# Interface mutations in a minibinder against a gammaproteobacterial substrate-binding domain

The target was a substrate binding domain-containing protein from Gammaproteobacteria, possibly represented here by a single domain. Its site comprised an exposed β-strand edge, a neighbouring hydrophobic helical surface and several basic side chains.

Target sequence: MVSFHIATMKRITCASPDYILEHGNPITPEQLSTHNCLLYRLAGRFFDQWEYSNHAETYKIKVESNRVSNDTDIVKRWAVTGKGIAYRSLIDIHSELNNGQLVQLLPNYQSPAVELHLICPSRKQVSPAVIAFRELLKNKLSEILSEAN

Starting sequence of the 86-residue minibinder: EFEFEIESEESYNDPLDEAAQEFLDLIPEVAEEYAELDDGVDVEEFPIRFQFKDSDDGDTLIMEVNIRIYRSKDGTILHIVARILQ

This is the structural model for those sequences.
Amino acid sequence: MVSFHIATMKRITCASPDYILEHGNPITPEQLSTHNCLLYRLAGRFFDQWEYSNHAETYKIKVESNRVSNDTDIVKRWAVTGKGIAYRSLIDIHSELNNGQLVQLLPNYQSPAVELHLICPSRKQVSPAVIAFRELLKNKLSEILSEAN
Amino acid sequence: EFEFEIESEESYNDPLDEAAQEFLDLIPEVAEEYAELDDGVDVEEFPIRFQFKDSDDGDTLIMEVNIRIYRSKDGTILHIVARILQ
């Protein structure tokens, strides 16, 4: 088995500037309980426990919502139009962060990381095509992740 | 005003499932964008596995994907198609 690291994936807490002006900027994860949080739903699962950490502590916040969808584009559209706070990966929202439609909140807190690896059963199966695909994927994700900075 | 599509009976936080779904959305976009190919195109196909690992508790999710690469005669990659096997 051969393993190649591709990316570290994290979720970003974000909202539109208009939402922030109208409803305030949460400074701590606990303050999310006073905001409308936009939820993503997958296969009957309801992602309403948002996790955060800083140097010393971890926080699990059960957020409240009046908007839930199984469509990530709909959740993003709600966030962009000022309907609430979203908790989305950079892959989903990098364009909106770059153009200012969304702004990162709680920047001093980290979300749980998900490490993405590509796995080949053996070194003999690491062909030039597998290597080329790995590099294309890694470059694409690196561009997305660096643009959000 | 508020809007609900479907309510879950369980409260759940699973970054692995969400990360996998976002990655799937990226892969299917590539997979559904076939270009018609010239006769002189080489095709190479292989399975790979993606592992999503939660860095906090070590939980993992494995996604098996079949990759097909289309190349021109000079070796230039023209198109990549990915299909989920699970």

All structures and binding outcomes below were computed, not measured. In the starting model, the binder's first strand paired with target residues Ala113 to Ile119, while its first helix lay alongside, reaching from target Arg45 to Leu141. Each trial modified the running best, initially the starting design.

## Trial 1: Glu10Ile/Phe52Asn

Binder Glu10, in a loop, only grazed target Phe46, whereas binder Phe52, in the first strand, rested against target Met9, Val114 and Leu116. Glu10Ile/Phe52Asn was predicted to give a looser binder than the running best. No reliable pose emerged. Placing a polar amide on a hydrophobic patch was a plausible cause, although this trial did not separate the two mutations.

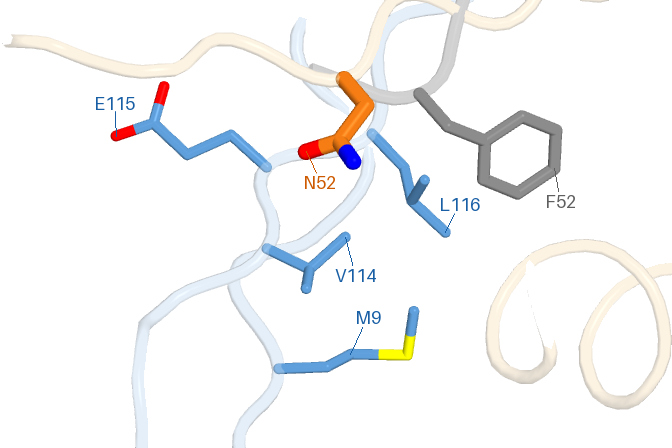
Binder Phe52Asn, with the old side chain in gray, the new one in orange and target Met9, Val114, Glu115 and Leu116 in blue. In every panel, a dashed line is a polar contact in that particular model; a bond that most other predictions lack is treated as absent in the text.

## Trial 2: Lys53Arg

Lys53, in the binder's first strand, formed a backbone hydrogen bond with target Glu115. Swapping in arginine left predicted binding about equally good, and the mutation was not kept. Arg53 made the same bond, as expected for a main-chain interaction.

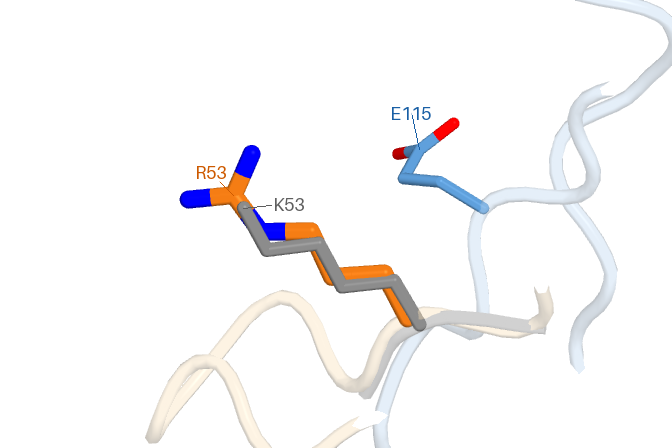
Binder Lys53Arg beside target Glu115.

## Trial 3: Gln21Leu/Glu44Tyr

Binder Gln21, in the first helix, contacted target Leu42, and binder Glu44, in the first strand, contacted target Ala129. Weaker binding was computed for Gln21Leu/Glu44Tyr. The variant could not be placed with confidence, so its contacts offered no explanation, and neither mutation could be singled out.

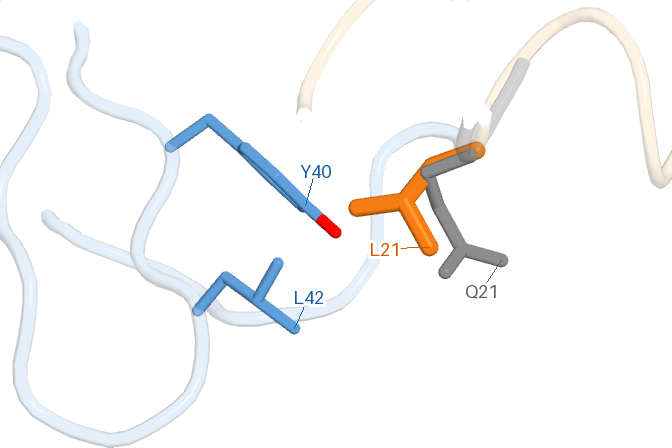
Binder Gln21Leu with target Tyr40 and Leu42.

## Trial 4: Arg49Ser

The backbone of binder strand residue Arg49 paired with that of target Ile119. On this prediction, Arg49Ser made binding essentially no different, and the running best stood. Ser49 preserved the hydrogen bond and also lay against Ile119, suggesting that the long, charged side chain was dispensable.

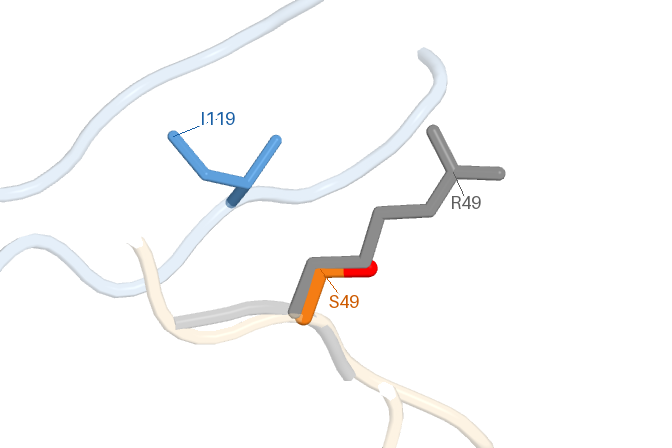
Binder Arg49Ser beside target Ile119.

## Trial 5: Ser11Ile/Ser55Arg

Both binder serines lay in loops: Ser11 hydrogen-bonded to target Asp48, and Ser55 to the backbone of target Ala113. The model suggested that Ser11Ile/Ser55Arg left affinity about where it was, and the pair was not retained.

Ile11 merely brushed target Ala43. Arg55 kept the main-chain pairing and gained a salt bridge to target Glu115, but approached the positive charge of target Lys10. Binder Asp17 also lost its salt bridge to target Arg45, so gains and losses may have cancelled.

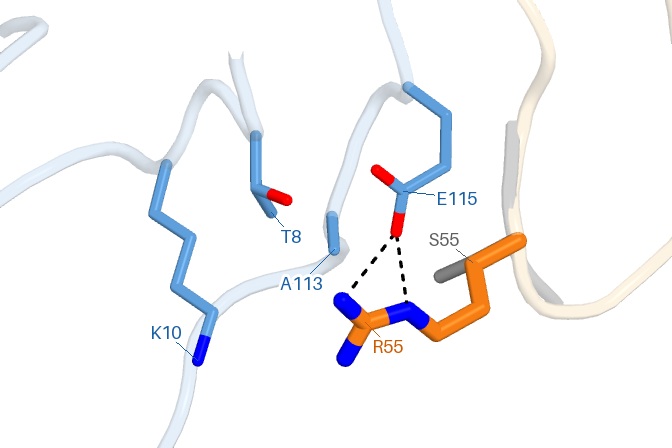
Binder Ser55Arg with target Thr8, Lys10, Ala113 and Glu115.

## Trial 6: Lys53Asp/Asp54Thr

In the binder's first strand, Lys53 paired with target Glu115, and Asp54 made marginal contact with target Ala113. With Lys53Asp/Asp54Thr, predicted binding stayed roughly level, and the running best was unchanged. Both contacts persisted. Tolerance of lysine, arginine and aspartate implied that position 53 contributed mainly through its backbone.

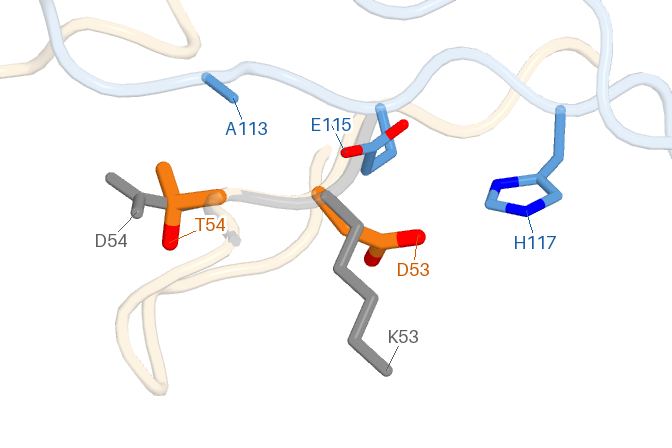
Binder Lys53Asp/Asp54Thr with target Ala113, Glu115 and His117.

## Trial 7: Glu5Phe/Phe50Gln

Binder loop residue Glu5 had no persistent target contact, while strand residue Phe50 sat among target Leu116, Leu118, Phe133 and Leu137. Glu5Phe/Phe50Gln was predicted to make a far looser binder than the running best. No dependable pose was obtained. Burying glutamine in this nonpolar cluster would probably strip its amide of water without supplying new partners, although an effect of Glu5Phe could not be excluded.

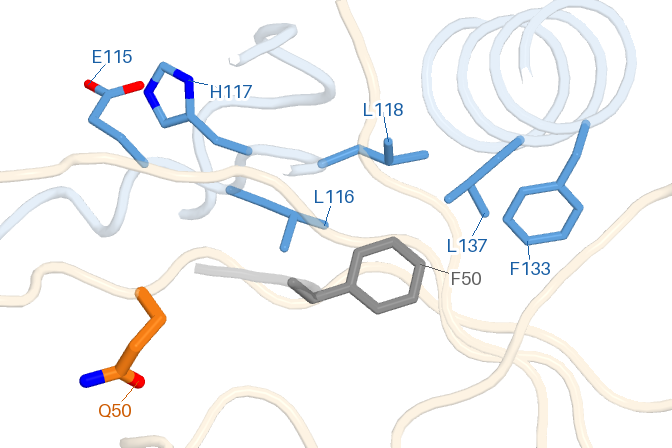
Binder Phe50Gln, laid onto the earlier design's pose, with target Leu116, Leu118, Phe133 and Leu137.

## Trial 8: Tyr12Glu

Binder loop residue Tyr12 lay against target Arg45 and Phe47 and shared a backbone hydrogen bond with target Phe46. Swapping in glutamate gave a comparably good binder in the model and was not carried forward. Glu12 retained only a glancing contact with target Arg45, so the tyrosine's interactions apparently added little overall.

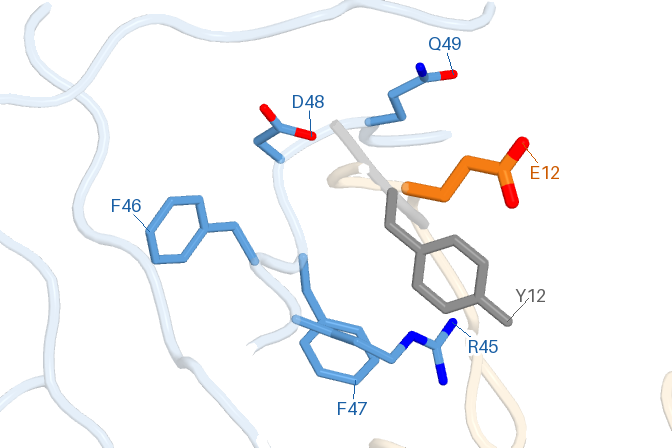
Binder Tyr12Glu with target Arg45, Phe46, Phe47, Asp48 and Gln49.

## Trial 9: Phe52Ala

Binder Phe52, which covered target Met9, Val114 and Leu116, was now mutated alone. Weaker binding was computed for Phe52Ala. The pose became uncertain, but the single mutation tied the loss to this side chain. A methyl group was presumably too small to cover the hydrophobic patch.

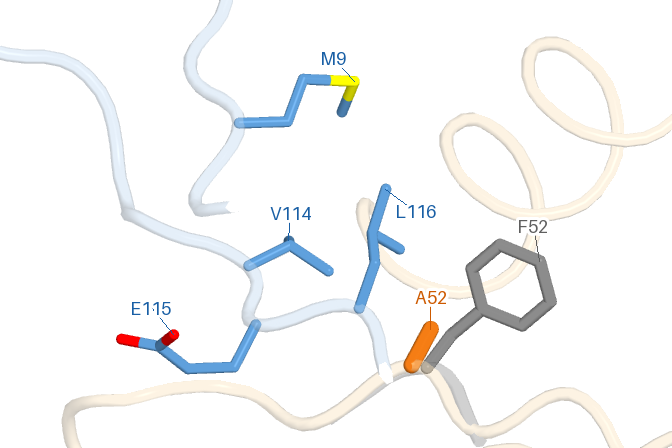
Binder Phe52Ala with target Met9, Val114, Glu115 and Leu116.

## Trial 10: Gln21Glu/Phe23Trp

In the binder's first helix, Gln21 touched target Leu42, and Phe23 touched target Leu116 and Leu137. On this prediction, Gln21Glu/Phe23Trp made binding weaker. The new contacts could not be assigned reliably. Tryptophan may have been too bulky, or the added charge unfavourable beside a leucine.

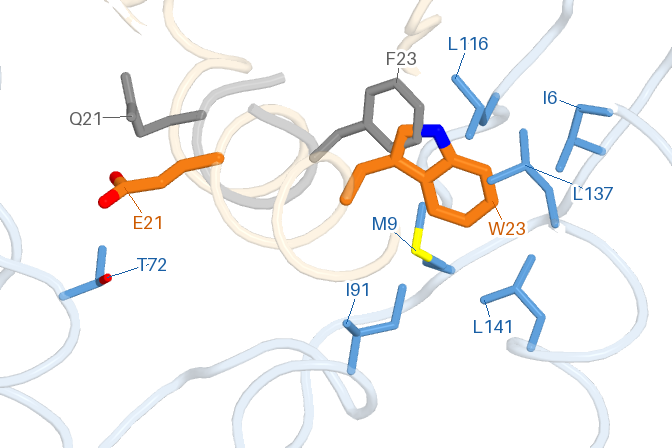
Binder Gln21Glu/Phe23Trp with target residues including Met9, Leu116, Leu137 and Leu141.

## Trial 11: Phe23Leu

Binder Phe23, facing target Leu116 and Leu137, was next replaced on its own. The model suggested that Phe23Leu left affinity far higher than before, and this variant became the running best.

Leu23 kept both contacts. Farther along the helix, binder Ile27 now met target Phe133, and binder Glu29 formed a salt bridge with target Lys140, although binder Glu22 lost its bridge to target Arg88. The smaller, still hydrophobic side chain may have let the helix settle more closely against the target.

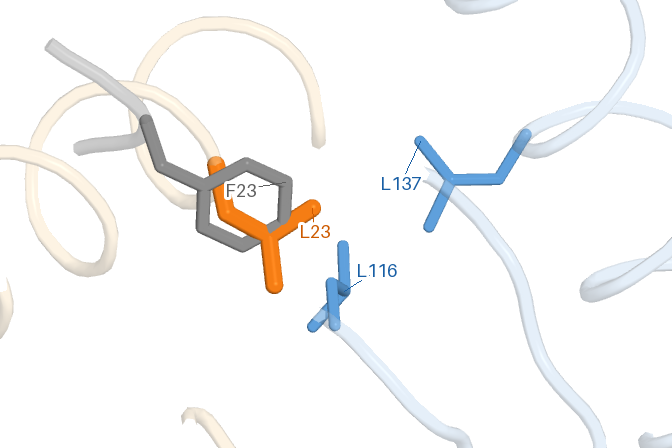
Binder Phe23Leu with target Leu116 and Leu137.

## Trial 12: Glu18Pro

In the Leu23 design, binder helix residue Glu18 formed salt bridges with target Arg11 and Arg88. With Glu18Pro, predicted binding fell sharply. Pro18 contacted target Tyr40 and Phe47, but both bridges vanished and the pose shifted. Loss of the carboxylate probably mattered, and proline, lacking a backbone amide hydrogen, may also have distorted the helix.

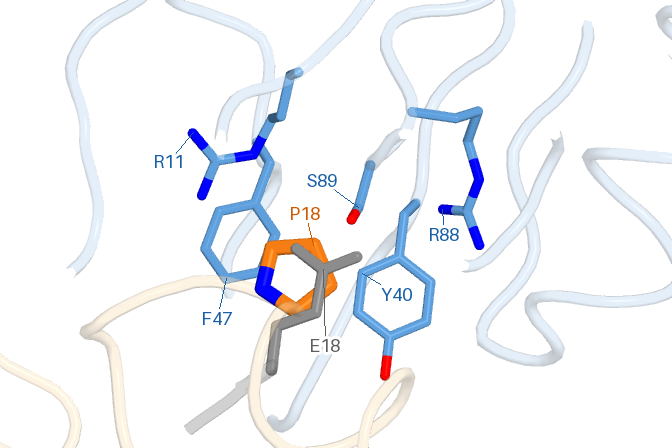
Binder Glu18Pro with target Arg11, Tyr40, Phe47, Arg88 and Ser89.

## Trial 13: Leu16Ala

Leu16, early in the binder's first helix, rested on target Val114. Leu16Ala was predicted to yield a much looser binder than the running best. Ala16 scarcely reached that valine, and the distant salt bridge from binder Glu29 to target Lys140 disappeared. Because alanine suits helices, lost hydrophobic packing was a likelier cause than a disrupted helix.

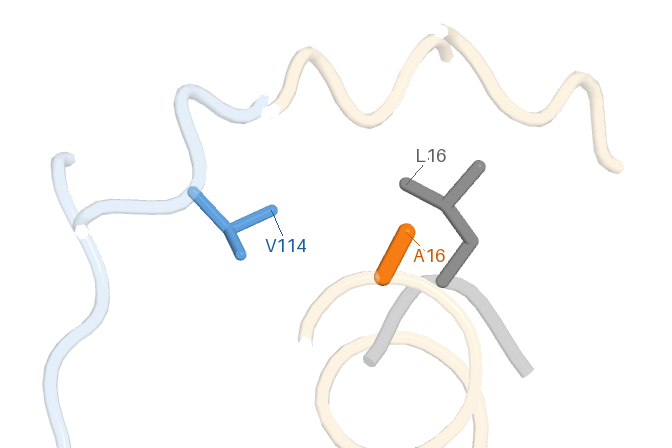
Binder Leu16Ala beside target Val114.

## Trial 14: Leu26Ser

Binder helix residue Leu26 lay against target Leu141. Swapping in serine left a far weaker binder in the model. Ser26 only skimmed target Ile91 and Leu141, and binder Ile27 and Glu29 lost their contacts with target Phe133 and Lys140, respectively. Binder Glu22 regained its salt bridge to target Arg88, which apparently could not compensate for the missing nonpolar bulk.

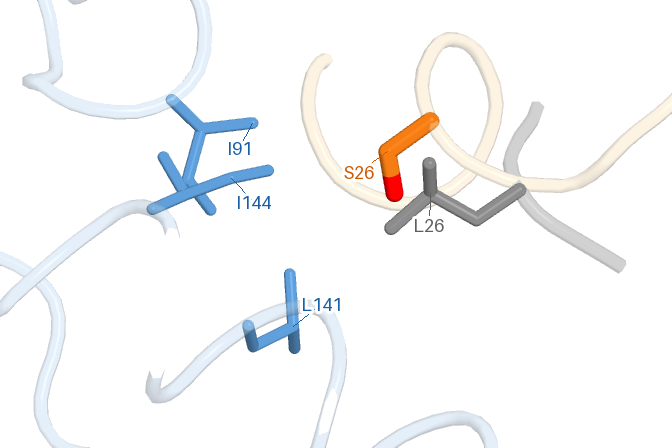
Binder Leu26Ser with target Ile91, Leu141 and Ile144.

## Trial 15: Phe52Val

In the running best, binder Phe52 contacted target Val114 and Leu116. Much weaker binding was computed for Phe52Val. Val52 retained only the Val114 contact, and binder helix residues Leu16, Ala19 and Ile27 also lost packing against the target. Together with the alanine result, this suggested that position 52 needed size and reach as well as hydrophobicity.

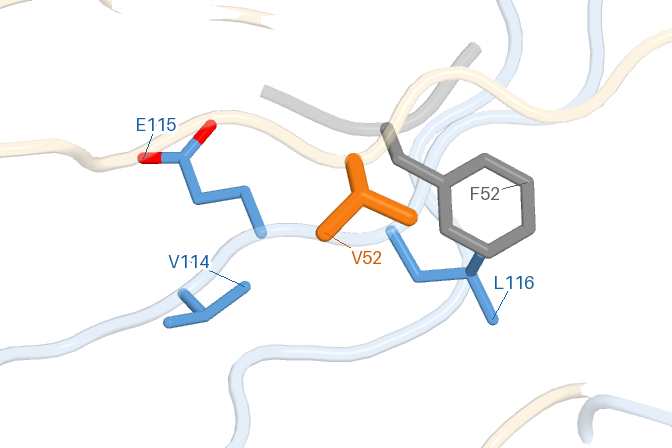
Binder Phe52Val with target Val114, Glu115 and Leu116.

## Trial 16: Glu29Leu

Binder helix residue Glu29 lay along target Lys140 and paired with its charge. On this prediction, Glu29Leu made binding far weaker. Leu29 found no lasting target contact. Binder Glu33 also lost its salt bridge to that lysine, and binder Val30 lost contact with target Phe133 and Leu136. The charge pair may therefore have held this part of the helix against the hydrophobic surface.

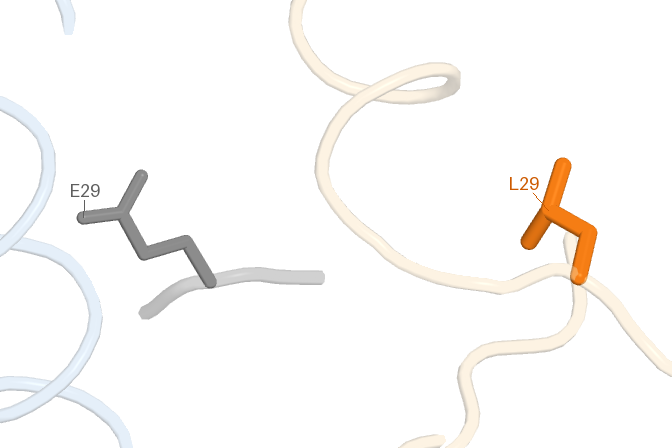
Binder Glu29Leu, with the old binder laid onto the new pose and no target residue near enough to be drawn.

## Trial 17: Pro15Glu/Asp54Asn

Binder Pro15, near the start of the first helix, contacted target Val114, while strand residue Asp54 grazed target Ala113. The model suggested that Pro15Glu/Asp54Asn left affinity higher than before, and both mutations were kept.

Glu15 lay against target Arg11 and Pro112 and formed a salt bridge with the arginine, despite the nearby negative charge of target Glu51. Asn54 touched target Pro112 and Ala113 only lightly, and binder Asp14 regained a salt bridge to target Arg45. The contacts made added charge pairing a plausible explanation, but neither mutation was tested alone.

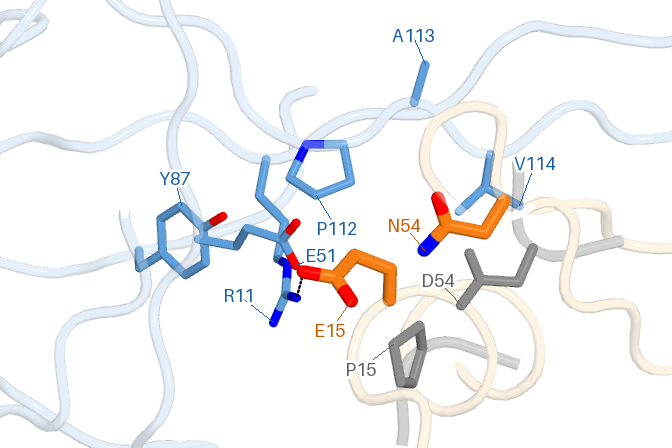
Binder Pro15Glu/Asp54Asn with target Arg11, Glu51, Tyr87, Pro112, Ala113 and Val114.

## Combined design: Pro15Glu/Phe23Leu/Asp54Asn

The best design overall carried Pro15Glu/Phe23Leu/Asp54Asn. It was predicted to bind far better than the starting design, with a confidently modelled interface.

Final sequence: EFEFEIESEESYNDELDEAAQELLDLIPEVAEEYAELDDGVDVEEFPIRFQFKNSDDGDTLIMEVNIRIYRSKDGTILHIVARILQ

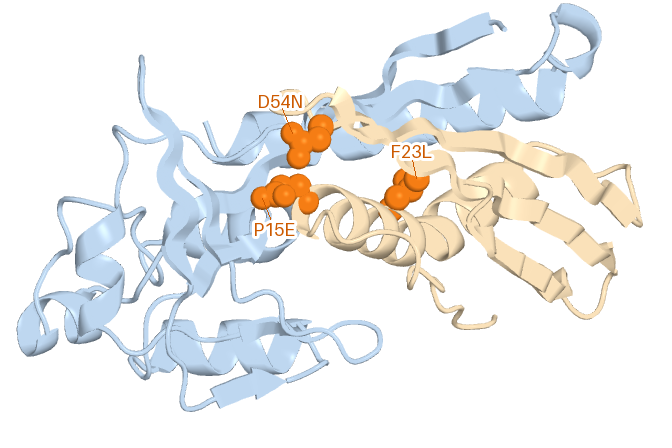
The whole final complex, with the target in pale blue, the binder in pale orange and the side chains that differ from the start as orange spheres.

## What the target wanted from a binder

The predictions favoured a binder strand and adjoining loop paired with the target's strand edge through the backbones of binder positions 49, 51, 53 and 55. Side chains at 49, 53 and 55 tolerated the replacements tried, as did loop positions 11 and 12. Between the pairing residues, large hydrophobic side chains were favoured: binder Phe52 over target Val114 and Leu116 and, on the evidence of a double mutation, binder Phe50 against target Leu116 and Leu137.

On the binder helix, the predictions favoured leucines at 16, 23 and 26, facing target Val114, Leu116 with Leu137, and Leu141, respectively. Fit appeared to matter more than bulk at 23, where leucine surpassed phenylalanine. Acidic residues bordered this hydrophobic face, with binder Glu18 engaging target Arg11 and Arg88, binder Glu29 and Glu33 engaging target Lys140, and binder Glu15 possibly adding support at target Arg11.

The predictions argued against shrinking binder residues 16, 26 or 52, placing proline at 18, or exchanging the carboxylate at 29 for leucine. A polar residue at 50, tryptophan at 23 and changes at 21 or 44 also warranted caution, although each was tested only alongside another mutation.